# Designing a minibinder against a PepSY domain-containing protein

Target sequence: MPGSAAVDVDYSDDRQGWEVELISGGTEHEVLVLADGSEVLDQRDKGPADEEDRLAIESATVSLSEAIQTAQQAAAGDLEEASLEDEGDKPVWEVEIRAEGGGLTEVVIDAVSGEQIR

Starting binder sequence: MSLEEEYERLKRELEEVMRSGDPERVRRFAEEYRAFARRAGGESRARNAGLVLFLAKIALWLEAQQ

Every structure and binding outcome here is a computed prediction, and none comes from an experiment.

## Step 1: Asn48Arg/Leu60Ser

Should Asn48Arg/Leu60Ser, in the binder's third helix, be considered a gain-of-binding variant?

Prediction: No, it loses binding. In the parent sequence, Asn48 rests against target Asp36, and Leu60 against target Leu22 and His29. The variant cannot be placed reliably on the target. Serine may be too small and polar to replace leucine, but either substitution could be responsible, and neither is kept.

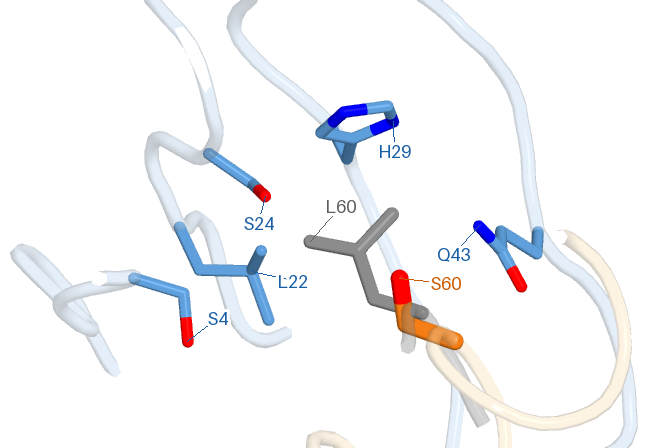
Leu60Ser near target Leu22, His29 and Gln43, with the old side chain gray, the new one orange and target residues blue. Only one of the repeated predictions is pictured each time, with dashes for its possible hydrogen bonds; the discussion ignores those that don't recur across predictions.

## Step 2: Val52Ala

Which direction does binding move with Val52Ala, in the third helix?

Prediction: Sharply upward. Alanine keeps valine's contacts with target Trp18 and Val33, while binder Ala49 now reaches target Trp18 and binder Ala56 reaches target Leu22. The smaller side chain probably lets the helix settle closer to these hydrophobic strand residues. Val52Ala joins the parent sequence.

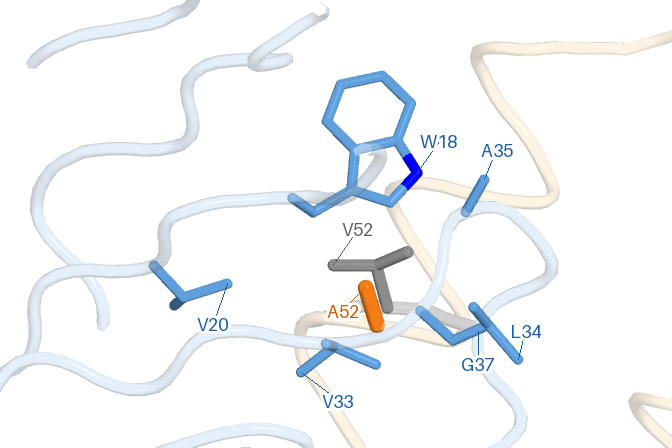
Val52Ala beside target Trp18, Val20 and Val33.

## Step 3: Leu60Asn

Is it true, as my colleague thinks, that Leu60Asn binds more poorly than the parent sequence?

Prediction: Yes, far more poorly. Leucine lies against target Leu22 and His29, whereas asparagine leaves the binding arrangement uncertain. A polar amide seems a poor replacement for this hydrophobic contact, so Leu60 stays.

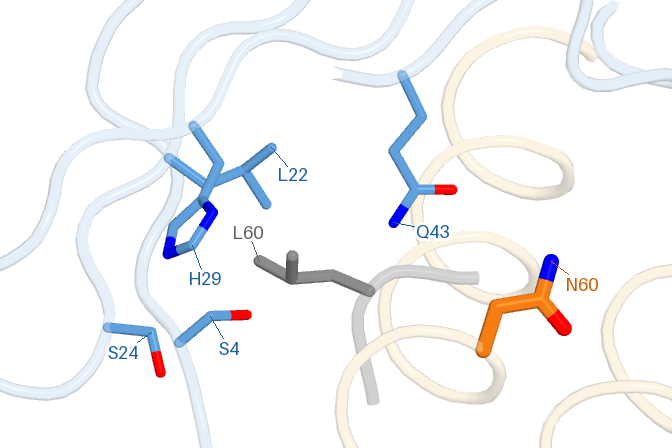
Leu60Asn, overlaid on the parent's pose, near target Leu22 and His29.

## Step 4: Ala52Phe/Leu53Met

Does Ala52Phe/Leu53Met, in the third helix, count as a gain-of-binding variant?

Prediction: No, it loses a great deal of binding. In the parent, Ala52 meets target Trp18 and Val33, and Leu53 nestles among target Val9, Val20, Leu64 and Ser65. No dependable complex emerges for the variant. Phenylalanine may crowd a site that favors alanine, though methionine could contribute too. Both are dropped.

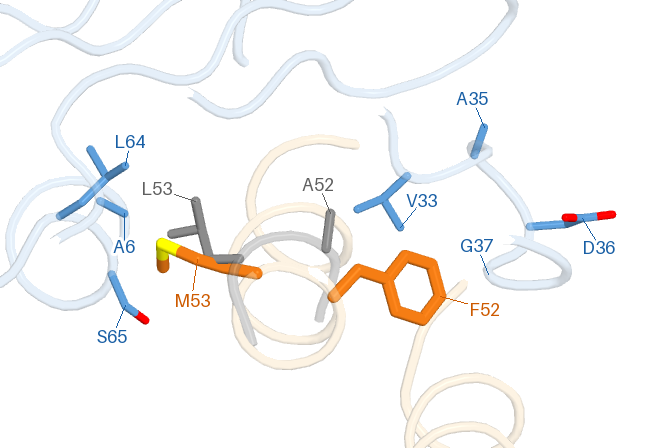
Ala52Phe/Leu53Met with target Val33, Leu64 and Ser65.

## Step 5: Leu53Lys

Which way does binding move with Leu53Lys?

Prediction: Steeply downward. With lysine, the binder has no convincing position on the target. Leucine's pocket is lined by target Val9, Val20 and Leu64, and burying a charge there is probably costly. Leu53 stays.

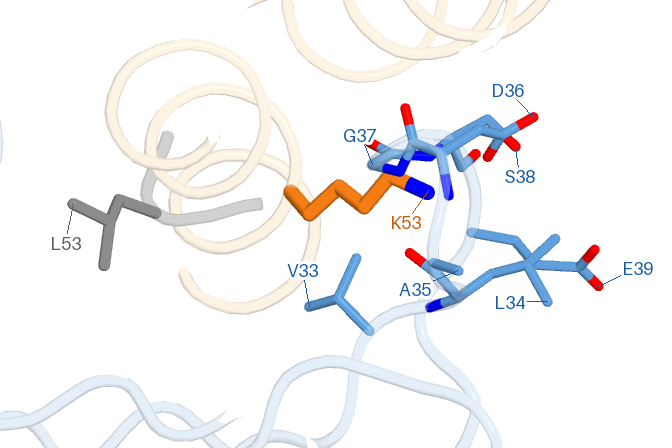
Leu53Lys, overlaid on the parent's pose, with target Val33 through Glu39.

## Step 6: Leu51Phe/Ala52Leu

My colleague expects Leu51Phe/Ala52Leu, in the third helix, to weaken binding. Would you agree?

Prediction: Yes, it weakens greatly. The parent's Leu51 only grazes target Asp36 and Gly37, while Ala52 sits against target Trp18 and Val33. The variant's contacts are too uncertain to read. Excess bulk at position 52 would fit steps 2 and 4, although this pair does not isolate it. Neither substitution is kept.

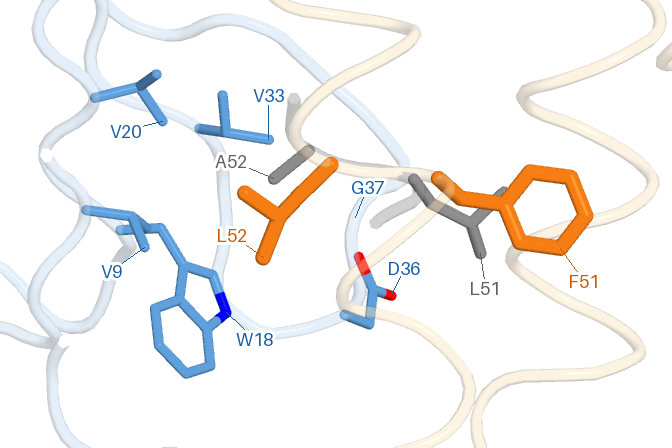
Leu51Phe/Ala52Leu with target Trp18, Val33, Asp36 and Gly37.

## Step 7: Asn48Asp/Lys57Glu

Should Asn48Asp/Lys57Glu, in the third helix, be considered a gain-of-binding variant?

Prediction: Yes, it gains substantially. Position 48 goes from packing against target Asp36 to skimming Trp18, Ala35, Asp36 and Gly37. Position 57 leaves target Met1 and lightly brushes Ser4 and Leu22. Both substitutions make the binder more negative, but these faint contacts do not explain the gain, and neither can be credited alone. Both enter the parent sequence.

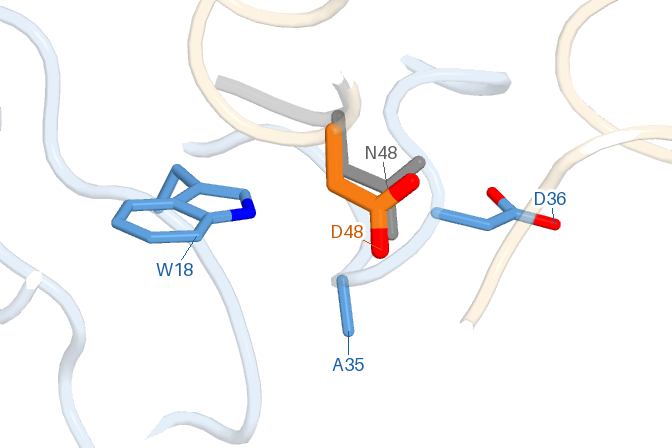
Asn48Asp beside target Trp18, Ala35 and Asp36.

## Step 8: Lys11Arg/Gly42Leu

Which direction does binding move with Lys11Arg/Gly42Leu, in the first helix and a loop respectively?

Prediction: Far downward. Lys11 just reaches target Gln69, but arginine has no stable contact, and neither residue at 42 has one. Elsewhere, binder Glu8 loses its hydrogen bond to target Gln69, Arg45 its salt bridge to target Glu80, and Phe54 its contact with target Ser65. Replacing a flexible loop glycine may shift the helices. The pair is dropped.

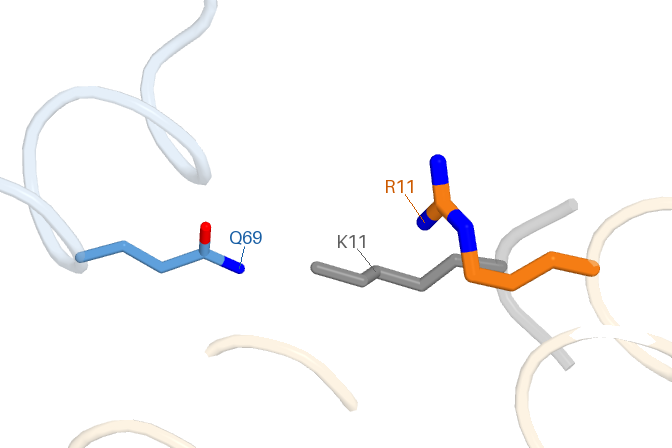
Lys11Arg with target Gln69.

## Step 9: Asp48Phe

Is my colleague justified in thinking that Asp48Phe binds more poorly than the parent sequence?

Prediction: Yes, by a wide margin. Phenylalanine presses against target Asp36, which aspartate only brushes. Binder Ala49 and Glu57 gain packing against target Leu79 and Leu22 respectively, while Leu60 loses target Gln43. A large nonpolar ring may suit this acidic loop poorly despite the added contacts. Asp48 stays.

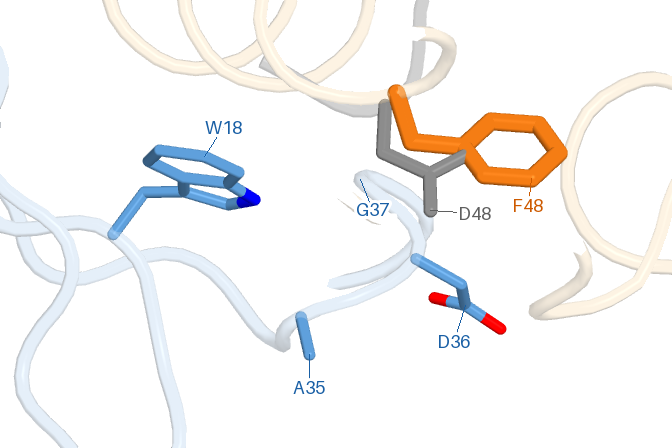
Asp48Phe near target Trp18, Asp36 and Gly37.

## Step 10: Ala46Leu

Is Ala46Leu, early in the third helix, a gain-of-binding variant?

Prediction: No, it loses binding. Leucine keeps alanine's contact with target Gln72 and adds Ile68 on the same helix. However, binder Glu8, Phe54 and Leu60 lose their respective contacts with target Gln69, Ser65 and Gln43. The extra bulk may nudge the binder out of position, and Ala46 stays.

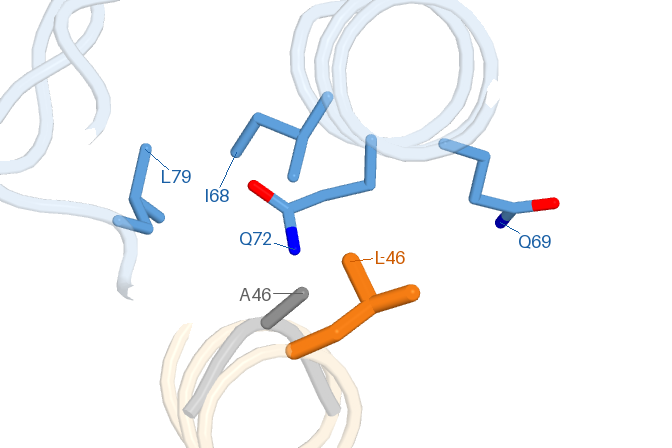
Ala46Leu beside target Ile68, Gln69 and Gln72.

## Step 11: Ala35Ser/Leu51Asn

Where does binding go with Ala35Ser/Leu51Asn, in the second and third helices?

Prediction: Nowhere; it stays about flat. Position 35 makes no lasting target contact before or after. Asn51 rests on target Gly37, where leucine only skims Asp36 and Gly37. These peripheral positions appear to tolerate polar side chains, but the parent sequence is retained.

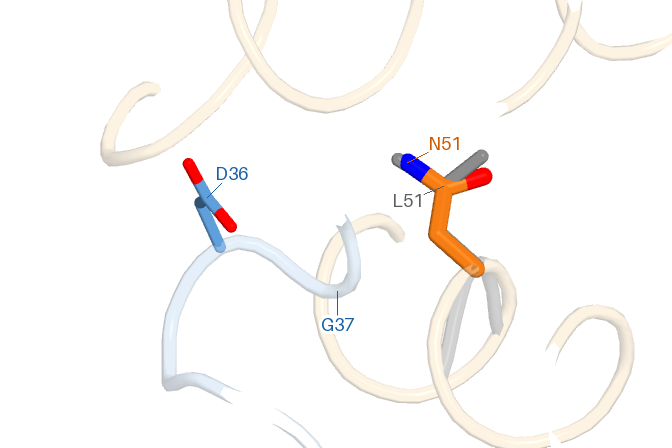
Leu51Asn beside target Asp36 and Gly37.

## Step 12: Arg45Ile/Leu53Phe

My colleague suspects that Arg45Ile/Leu53Phe, in the third helix, binds more poorly. What is your opinion?

Prediction: It does, and the loss is large. Arg45 lies against target Tyr11, Trp18, Asp78 and Leu79, hydrogen-bonds to the Leu79 backbone and forms a salt bridge with Glu80. Isoleucine loses Tyr11 and those polar interactions. Phe53 exchanges target Val9 and Ser65 for Ala5, Ala6 and Leu22, and the binder's contacts along the target helix rearrange. Either substitution could be costly, and both are dropped.

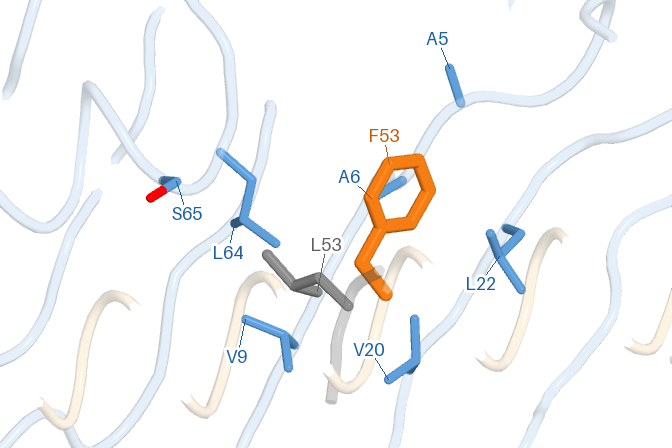
Leu53Phe among target Ala6, Val9, Val20, Leu22 and Leu64.

## Step 13: Arg45Trp

Should Arg45Trp be considered a gain-of-binding variant?

Prediction: No, binding falls. Tryptophan keeps target Asp78 and Leu79, adds Gln72, Gly77 and Ile97, and hydrogen-bonds to the Gly77 backbone. It gives up target Tyr11 and Trp18, the Leu79 hydrogen bond and the Glu80 salt bridge. Arginine's reach and charge seem to matter more than a broad ring, so Arg45 stays.

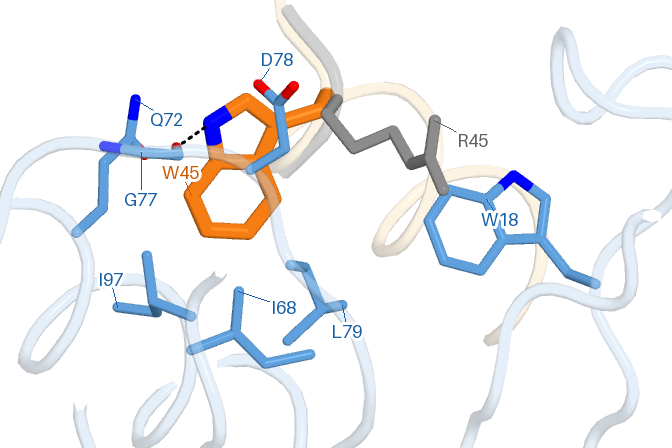
Arg45Trp near target Gln72, Gly77, Asp78, Leu79 and Ile97.

## Step 14: Leu60Arg

Which direction does binding move with Leu60Arg?

Prediction: Downward. Arginine preserves leucine's packing against target Leu22, His29 and Val31 and hydrogen-bonds to His29 and Gln43, but binder Glu63 loses its own bond to target Gln43. The new bonds may not repay the cost of placing a charge on a partly hydrophobic patch. Leu60 stays.

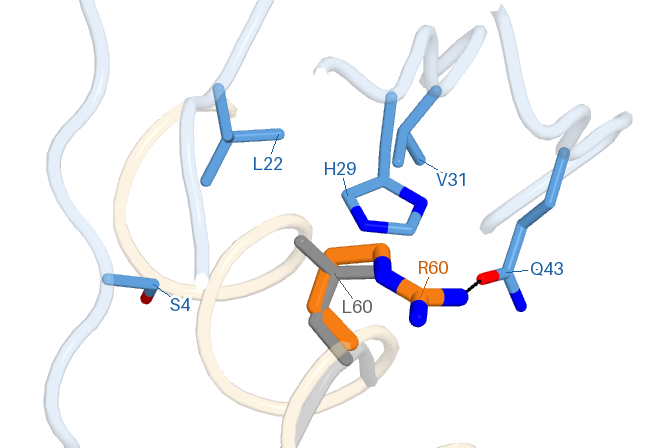
Leu60Arg with target Leu22, His29, Val31 and Gln43.

## Step 15: Lys11Arg/Ala46Leu

Is it true, as my colleague thinks, that Lys11Arg/Ala46Leu binds more poorly than the parent sequence?

Prediction: Yes, it does. Arg11 lightly touches target Ser65 as well as Gln69, and Leu46 again adds target Ile68 to Gln72. Binder Glu8 and Phe54 lose target Gln69 and Ser65, as with Ala46Leu alone. That resemblance points to leucine here and suggests, without proving it, that Gly42Leu drives the larger loss in step 8. Neither substitution is kept.

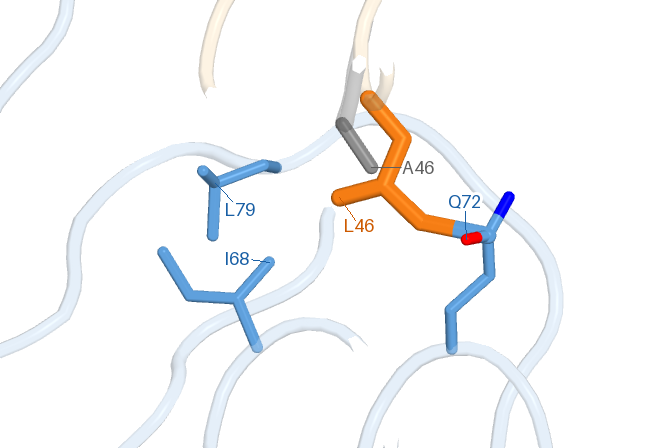
Ala46Leu with target Ile68, Gln72 and Leu79.

## Step 16: Leu53Phe/Ala56Val

Does Leu53Phe/Ala56Val, in the third helix, count as a gain-of-binding variant?

Prediction: No, it loses heavily. Phe53 keeps target Leu64 but trades Val9, Val20 and Ser65 for Ala6 and Leu22. Val56 meets target Val20, Leu22 and Val31, just as alanine does, while binder Leu60 loses target Gln43. Added bulk at either position may unseat the helix, and the pair is dropped.

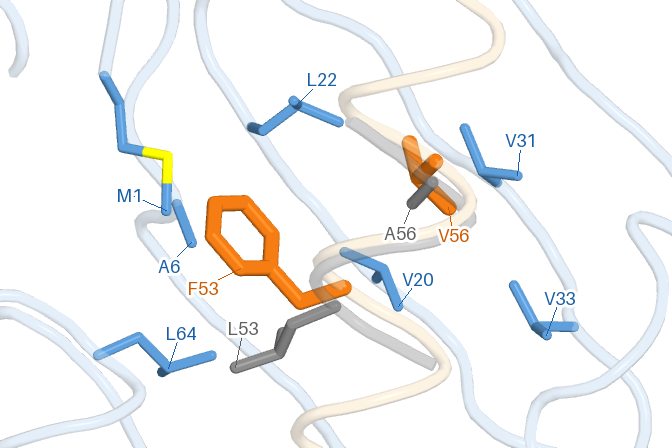
Leu53Phe/Ala56Val among target Ala6, Val20, Leu22, Val31 and Leu64.

## What the predictions favor

The best design is the parent sequence from step 7, carrying Asn48Asp/Val52Ala/Lys57Glu. Its interface is modelled with confidence, and it is predicted to bind far better than the starting binder.

Final sequence: MSLEEEYERLKRELEEVMRSGDPERVRRFAEEYRAFARRAGGESRARDAGLALFLAEIALWLEAQQ

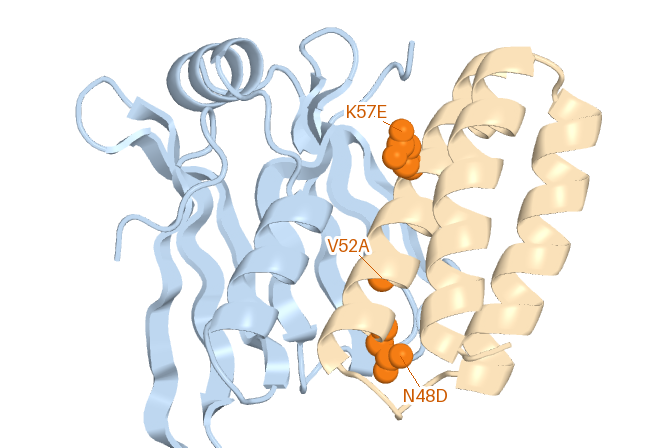
The final complex, with the target pale blue, the binder pale orange and the side chains of Asn48Asp/Val52Ala/Lys57Glu as orange spheres.

The predictions favor a third helix that fits closely against the target's hydrophobic strands. Binder position 52 does best with a small alanine against target Trp18 and Val33, flanked by Ala49 and Ala56, and alanine is also preferred at 46. Leucine suits both position 53, among target Val9, Val20 and Leu64, and position 60, against target Leu22, His29 and Val31.

Around this core, arginine is favored at 45, where it reaches target Glu80 and the Leu79 backbone. Binder Asp48 and Glu57 are favored as a pair, for reasons that remain unclear. Binder Glu8 and Glu63 hydrogen-bond to target Gln69 and Gln43, and binder Arg34, Ala37 and Leu55 hold the target loop around Ser38, though no step varies these positions.

The predictions argue against lysine at 53, polar or charged replacements at 60, phenylalanine at 48 and extra bulk at 46 or 52. Paired substitutions also urge caution about enlarging 53 or 56 or replacing Gly42. On this target, a larger side chain that gains contacts locally often costs others across the modelled interface.